Mutating an antibody against phosphoribosyl-AMP cyclohydrolase

The target is a eukaryotic phosphoribosyl-AMP cyclohydrolase, or possibly one domain of it. The site combines a largely hydrophobic helical surface, an acidic loop and neighbouring strands. All structures and binding effects here are computed predictions, not measurements.

Target: MEVLFKPTKASEVPIRHDYDQAVSYFVGAAAAGDDIGIKEDKGFAINPWTAVRFENSKTILNADSATAMGEYYFTTLEGTVAKVEYTFQYKRGADGNLKIVVHHSSLPYSP

Starting antibody Fv: VH: QVQLQQPGSELVRPGASVKLSCKASGYSIDFLLMHWVKQRPGQGLEWIGNILTIFSGINYNEKFKRKATLTVDTSSNTAYMELSSLTSEDSAVYFCTVGIGEYWGQGTSVTVSS VL: DVVMTQTPLSLPVSLGDQASISCRSSQSLLAKNGINLLHWYLQKPGQSPKLLIYKASERDSGVPDRFSGSGSGTDFTLKISRVEAEDLGVYFCSQLVYKSGTFGGGTKLEIK

Predicted complex (target, then binder):
Amino acid sequence: MEVLFKPTKASEVPIRHDYDQAVSYFVGAAAAGDDIGIKEDKGFAINPWTAVRFENSKTILNADSATAMGEYYFTTLEGTVAKVEYTFQYKRGADGNLKIVVHHSSLPYSP
Amino acid sequence: QVQLQQPGSELVRPGASVKLSCKASGYSIDFLLMHWVKQRPGQGLEWIGNILTIFSGINYNEKFKRKATLTVDTSSNTAYMELSSLTSEDSAVYFCTVGIGEYWGQGTSVTVSS
Amino acid sequence: DVVMTQTPLSLPVSLGDQASISCRSSQSLLAKNGINLLHWYLQKPGQSPKLLIYKASERDSGVPDRFSGSGSGTDFTLKISRVEAEDLGVYFCSQLVYKSGTFGGGTKLEIK
Repeated sequence: MEVLFKPTKASEVPIRHDYDQAVSYFVGAAAAGDDIGIKEDKGFAINPWTAVRFENSKTILNADSATAMGEYYFTTLEGTVAKVEYTFQYKRGADGNLKIVVHHSSLPYSP
Repeated sequence: QVQLQQPGSELVRPGASVKLSCKASGYSIDFLLMHWVKQRPGQGLEWIGNILTIFSGINYNEKFKRKATLTVDTSSNTAYMELSSLTSEDSAVYFCTVGIGEYWGQGTSVTVSS
Repeated sequence: DVVMTQTPLSLPVSLGDQASISCRSSQSLLAKNGINLLHWYLQKPGQSPKLLIYKASERDSGVPDRFSGSGSGTDFTLKISRVEAEDLGVYFCSQLVYKSGTFGGGTKLEIK
């Protein structure tokens, strides 16, 4: 299954083309395993979040697709909140369910 | 630090089902690769399967596909494993653990009484 | 399916001895990205397992330097240079990844 996944903390392979490569980002190279693990991925140790809250800005609906933009609010172990911006795109699969095909995250502008 | 809290024991009848819990604290369970592991008395460890909620990923050991069902309740930050059609062979301690085993629950001892 | 075989099954020692535990895998655990997907755990009586060594040779935080891991591919070794009472228990090797998990049968380190 194809996806375009661009997280905020990957430099060697910043754009991932399937769910397995996206899994590697979140769980880390060792936990992802052979053929999935991308060496730069530190997984949970880099992203020590205790909670996540979504605030969706807008979703544009089409017959077989949806595109959404909004913000995640991640609570760190120290209780601070990190804001990350997202773009998601969903496409209807053969089974009739919507599946994510774009997951792009970016950091807010920082002067 | 991640902490994983499991109930100490469950006593169940043959043929019944039991739903075991693993409550995570310190981190959002949505981002944890949560594994479940079985250990029969005096024996080694068997991997049952795992769940990674952010991508709706669930993987099972083939041996346990018809025995175990893995779920997560995000609102309570709790992972669950339901064991069905219990027999004496299901009597064991069941652990939850994350990632490559960086953190482990204390284990739930399930006893299937005849 | 990956099968892991640990030897010995039981390892009686005196305190201060060196101990060596072998783990052999039916398939190579050296991933294409260069990581050995083999980890070691200690389970003390009545406790859950605790991570000691990950990626074959990396000590987890707080693990004493008397523990060392070595090997690559299919053959791995855990060594304890000077066994202490707190080291007693059952040692397991494992591959624990997103798509699967396998544990060795365990090695009981005990006082002779």

Numbering runs sequentially along each chain, and residues without a chain label belong to the target.

We begin with heavy-chain G26→Y/L52→P. The glycine grazes W49, T50 and L77, while the leucine rests on V23 and V27. The predicted consequence for complex formation is essentially no difference, so the parent sequence stays. The tyrosine remains peripheral and the proline makes no steady contact, which suggests the leucine's packing is dispensable here.

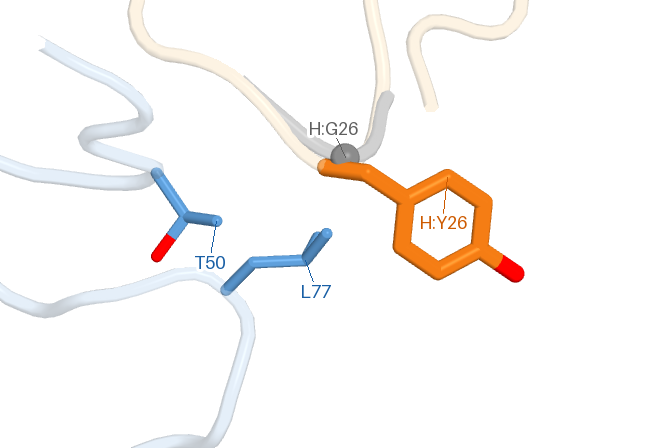
Heavy-chain G26→Y near T50 and L77, with the old side chain gray, the new one orange and target residues blue. Throughout, dashed lines are the polar contacts of just the one model drawn; some don't hold up in repeat predictions, and the text doesn't count them.

Heavy-chain L32→K/F55→S replaces a leucine touching F44 and a phenylalanine lying across Y19, A22, V23 and F26. There is reason to expect binding that is neither stronger nor weaker, and neither mutation is kept. The lysine meets A45 and the serine retains only Y19, so the phenyl ring may have contributed little.

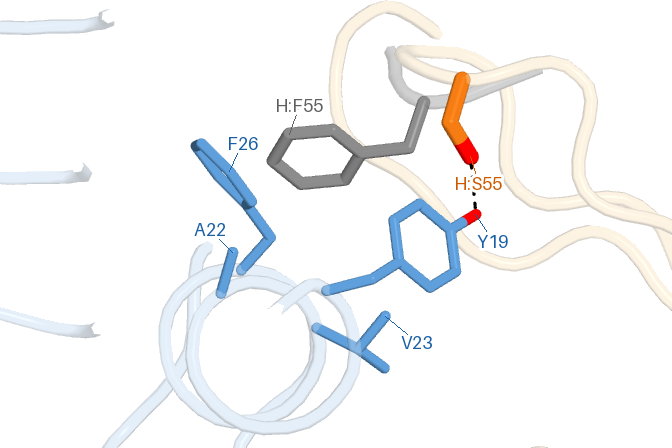
Heavy-chain F55→S beside Y19, A22, V23 and F26.

The same leucine and phenylalanine change in heavy-chain L32→A/F55→Y. The takeaway is that predicted binding improves greatly, and this becomes the parent sequence. The alanine has no steady contact, and heavy-chain F31 picks up F44. The tyrosine lies against Y19, A22, F26 and target I100 and hydrogen-bonds to H103, plausibly anchoring the ring through its hydroxyl.

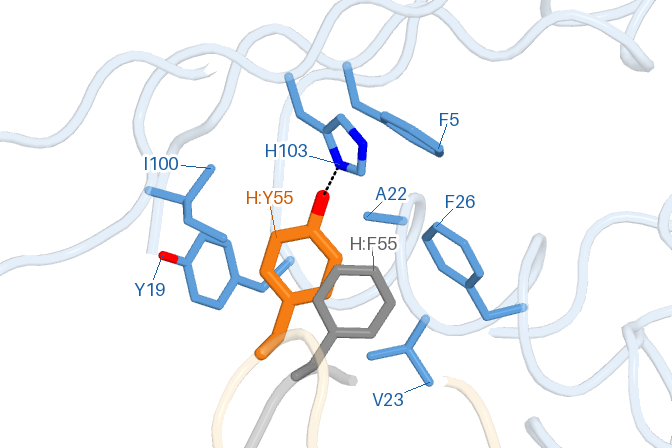
Heavy-chain F55→Y among target Y19, F26, I100 and H103.

Next comes heavy-chain S28→W/light-chain L37→E. The serine touches A51 and pairs backbones with W49; the leucine covers A30, G33 and D34. Put simply, the antibody is predicted to stick less tightly. The tryptophan reaches V52 and F74, but heavy-chain F31 loses both. The glutamate bonds to the backbone of D34 yet sits near its negative charge, so displacement or repulsion could be responsible.

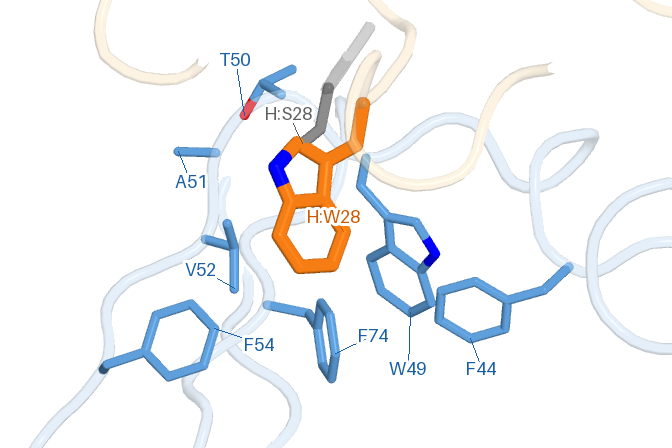
Heavy-chain S28→W with W49, V52 and F74.

Heavy-chain L33→I/Y55→D alters a leucine on V27 and the tyrosine bonded to H103. For complex formation, the prediction is a large loss. The isoleucine still touches V27, whereas the aspartate engages only Y19. A short, charged side chain probably cannot replace a ring on this hydrophobic patch.

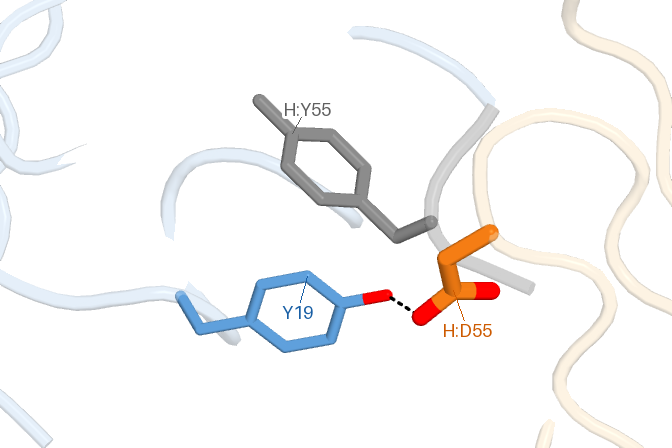
Heavy-chain Y55→D near Y19, with the old binder laid onto the new pose.

Heavy-chain Y55→F/light-chain L96→F removes that tyrosine's hydroxyl and enlarges a leucine that skims A30 and A31. We can expect much weaker binding. The light-chain ring hardly meets the target, while the heavy-chain ring loses H103 and target I100. This points to the hydroxyl, although the accompanying mutation prevents a clean assignment.

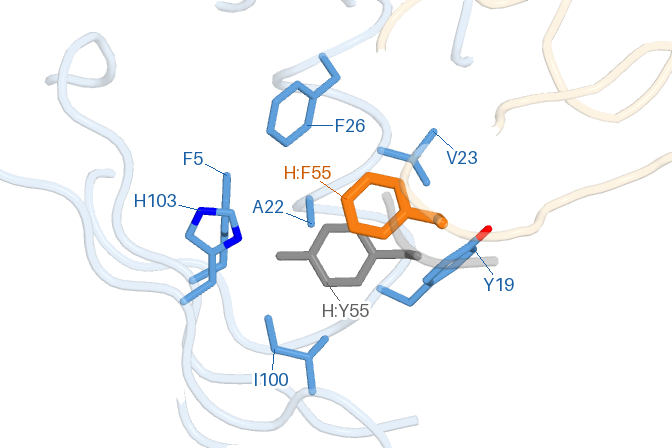
Heavy-chain Y55→F among target Y19, F26, I100 and H103.

In heavy-chain G57→L/G99→N, the first glycine has no steady contact and the second just brushes A31. Here the takeaway is that modelled binding improves, and both mutations enter the parent sequence. The leucine settles on Y19 and the asparagine hydrogen-bonds to the backbone of A45. Either may help by giving a nearly idle position a partner.

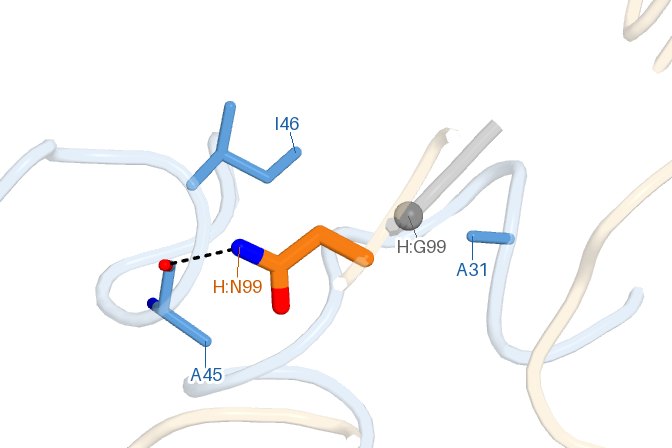
Heavy-chain G99→N near A31, A45 and I46.

Light-chain V97→S/K99→R changes a valine on A31 and a lysine that currently has no steady partner. Simply put, the computed grip loosens. The arginine forms a salt bridge with D20 and touches I36, but the serine only grazes the target and heavy-chain N99 loses its bond to A45. Those losses may outweigh the new charge pair.

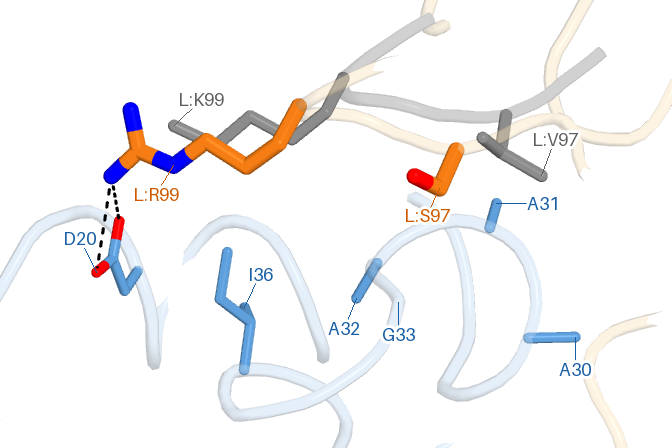
Light-chain V97→S/K99→R with D20, A31 and I36.

Heavy-chain Y55→W/light-chain L37→A enlarges the ring at H103 and trims a leucine on A30. The computed consequence for the complex is a large loss. The tryptophan keeps a hydrogen bond to H103 and adds V3 and F5, while the alanine scarcely reaches A30. Lost leucine packing or an awkward fit of the indole may be responsible; the contacts do not settle it.

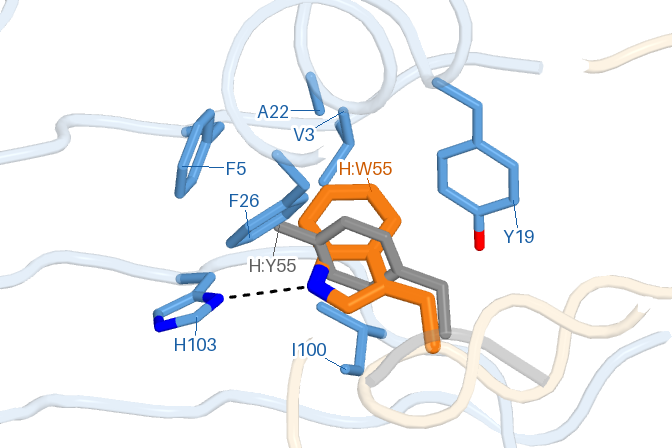
Heavy-chain Y55→W among V3, F5, Y19, F26 and H103.

Heavy-chain S28→R/light-chain L37→F replaces the serine beside W49, A51 and V52, and the same leucine on A30. There is reason to expect far weaker binding. Both new residues keep the old contacts and add others, but heavy-chain N99 lets go of A45 and heavy-chain I54 of F88. The extra bulk may disturb how the loops sit.

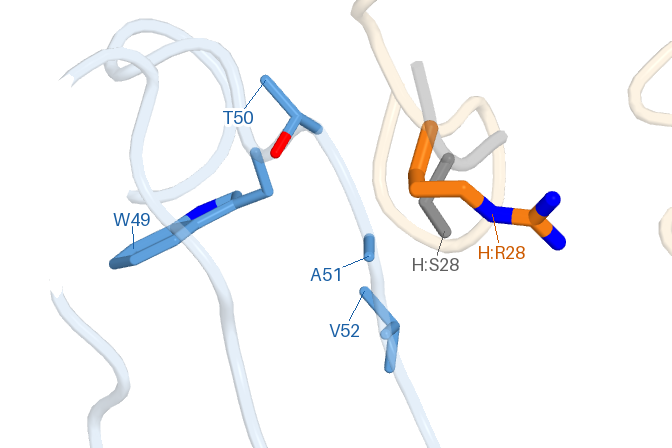
Heavy-chain S28→R alongside W49, T50, A51 and V52.

Heavy-chain I54→Q/Y55→M changes two neighbours that both touch F26 and H103. The takeaway is that predicted binding deteriorates sharply. The glutamine hydrogen-bonds to H103, the methionine covers Y19, A22 and F26, and the pose shifts. Apparently a bond to H103 is not sufficient by itself.

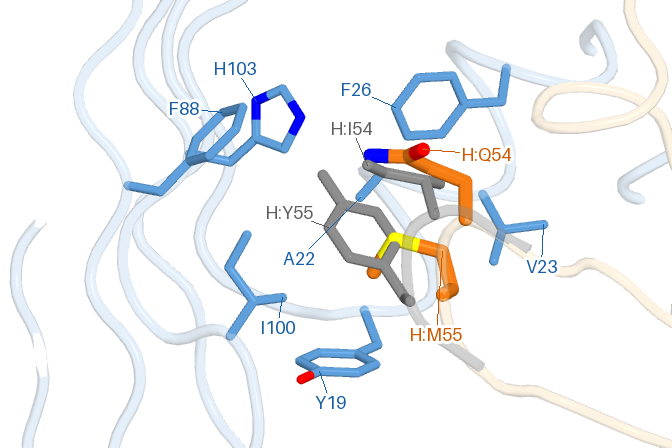
Heavy-chain I54→Q/Y55→M with Y19, F26, F88 and H103.

Heavy-chain L57→E/light-chain K32→S swaps the leucine on Y19 and a lysine against D34. In plain terms, the modelled antibody holds much less tightly. The glutamate hydrogen-bonds to Y19 and the serine to D34 and D35, while heavy-chain N99 loses A45. The new bonds probably fail to repay desolvating a carboxylate and removing a positive charge beside the acidic loop.

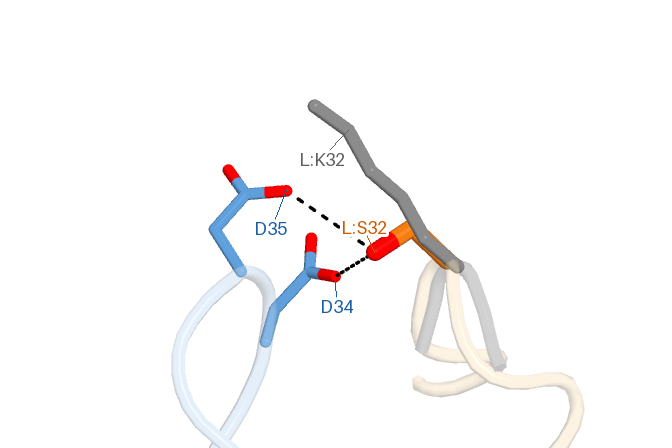
Light-chain K32→S near D34 and D35, with the old binder laid onto the new pose.

Heavy-chain G26→E/N99→T changes a glycine grazing T50 and the asparagine bonded to A45. The predicted effect on complex formation is no real difference, and the parent sequence stands. The glutamate stays peripheral, while the threonine leans on I46, perhaps offsetting the lost hydrogen bond.

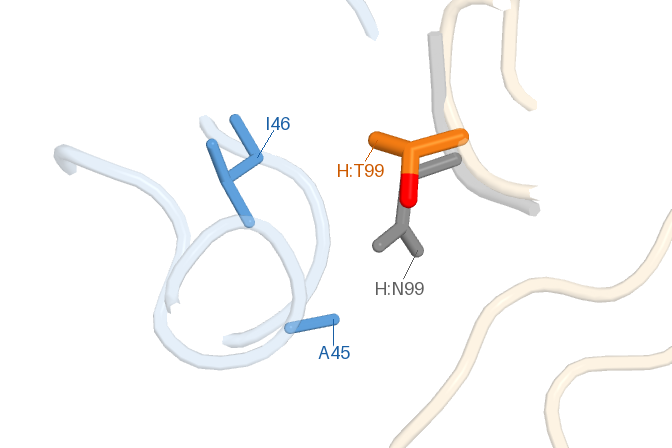
Heavy-chain N99→T beside A45 and I46.

The next step combines heavy-chain D30→T/I100→Y with light-chain E58→N/K99→R. Of the old residues, only the aspartate has a steady contact, with V52. Binding is expected to be stronger, and all four mutations are carried forward. The threonine adds F54, the tyrosine meets I46, and the arginine touches I36 and forms a salt bridge with D35; the asparagine has no steady partner. Better packing and less negative charge facing an acidic target could both contribute.

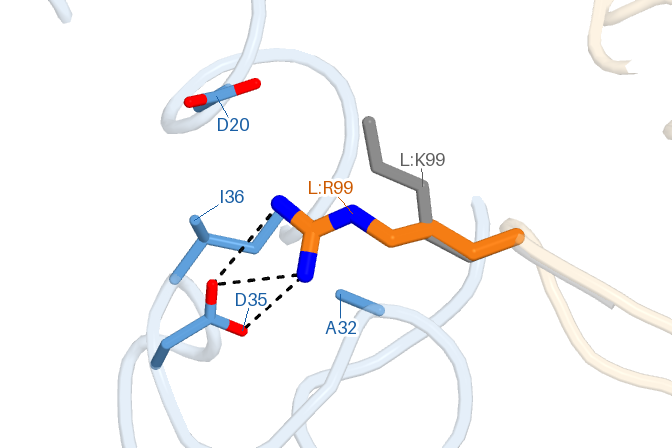
Light-chain K99→R with D20, A32, D35 and I36.

Heavy-chain S28→R/T30→W enlarges the serine on W49, A51 and V52 and the threonine on V52 and F54. Put simply, the predicted hold is looser. The arginine preserves the serine's contacts and the tryptophan reaches F54, Y72 and F88, but heavy-chain F31 loses V52 and heavy-chain I54 loses H103. Crowding of neighbours is a plausible cause.

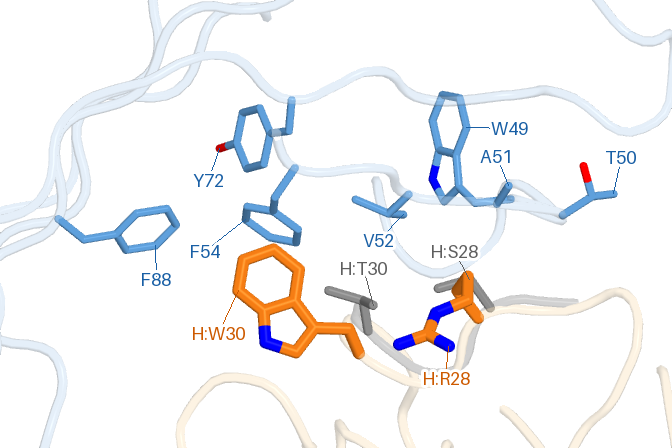
Heavy-chain S28→R/T30→W near W49, V52, F54, Y72 and F88.

The best design carries heavy-chain D30→T/L32→A/F55→Y/G57→L/G99→N/I100→Y and light-chain E58→N/K99→R. Its interface is modelled with confidence, and it is predicted to bind far better than the starting antibody.

Best design: VH: QVQLQQPGSELVRPGASVKLSCKASGYSITFALMHWVKQRPGQGLEWIGNILTIYSLINYNEKFKRKATLTVDTSSNTAYMELSSLTSEDSAVYFCTVNYGEYWGQGTSVTVSS VL: DVVMTQTPLSLPVSLGDQASISCRSSQSLLAKNGINLLHWYLQKPGQSPKLLIYKASNRDSGVPDRFSGSGSGTDFTLKISRVEAEDLGVYFCSQLVYRSGTFGGGTKLEIK

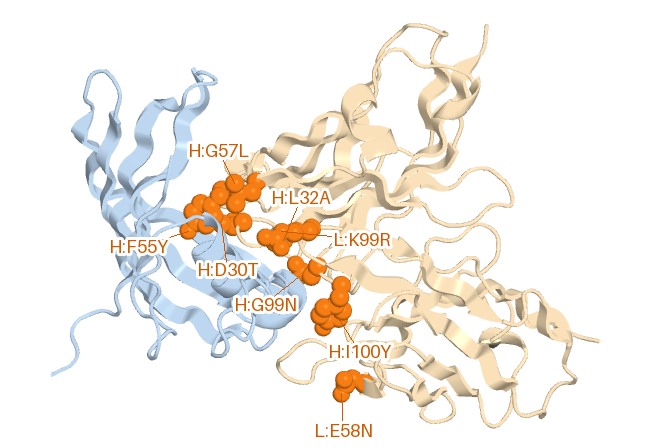
The final complex, with the target pale blue, the binder pale orange and side chains that differ from the start as orange spheres.

Because mutations came in groups, individual preferences are inferences. The predictions most consistently favor heavy-chain Y55, with its ring against Y19, A22 and F26 and its hydroxyl at H103, supported by hydrophobic heavy-chain I54 and L57. Along the strands they favor small residues at heavy-chain 28 and 30, leaving room for aromatic heavy-chain F31. Near A45 and I46, asparagine or threonine serves at heavy-chain 99, and tyrosine fits at heavy-chain 100.

They also favor aliphatic light-chain L37 and V97 against the helix alanines, and positive light-chain K32 and R99 at the acidic loop. They argue against replacing heavy-chain Y55, placing carboxylates beside Y19 or D34, and adding bulk that gains contacts at its neighbours' expense.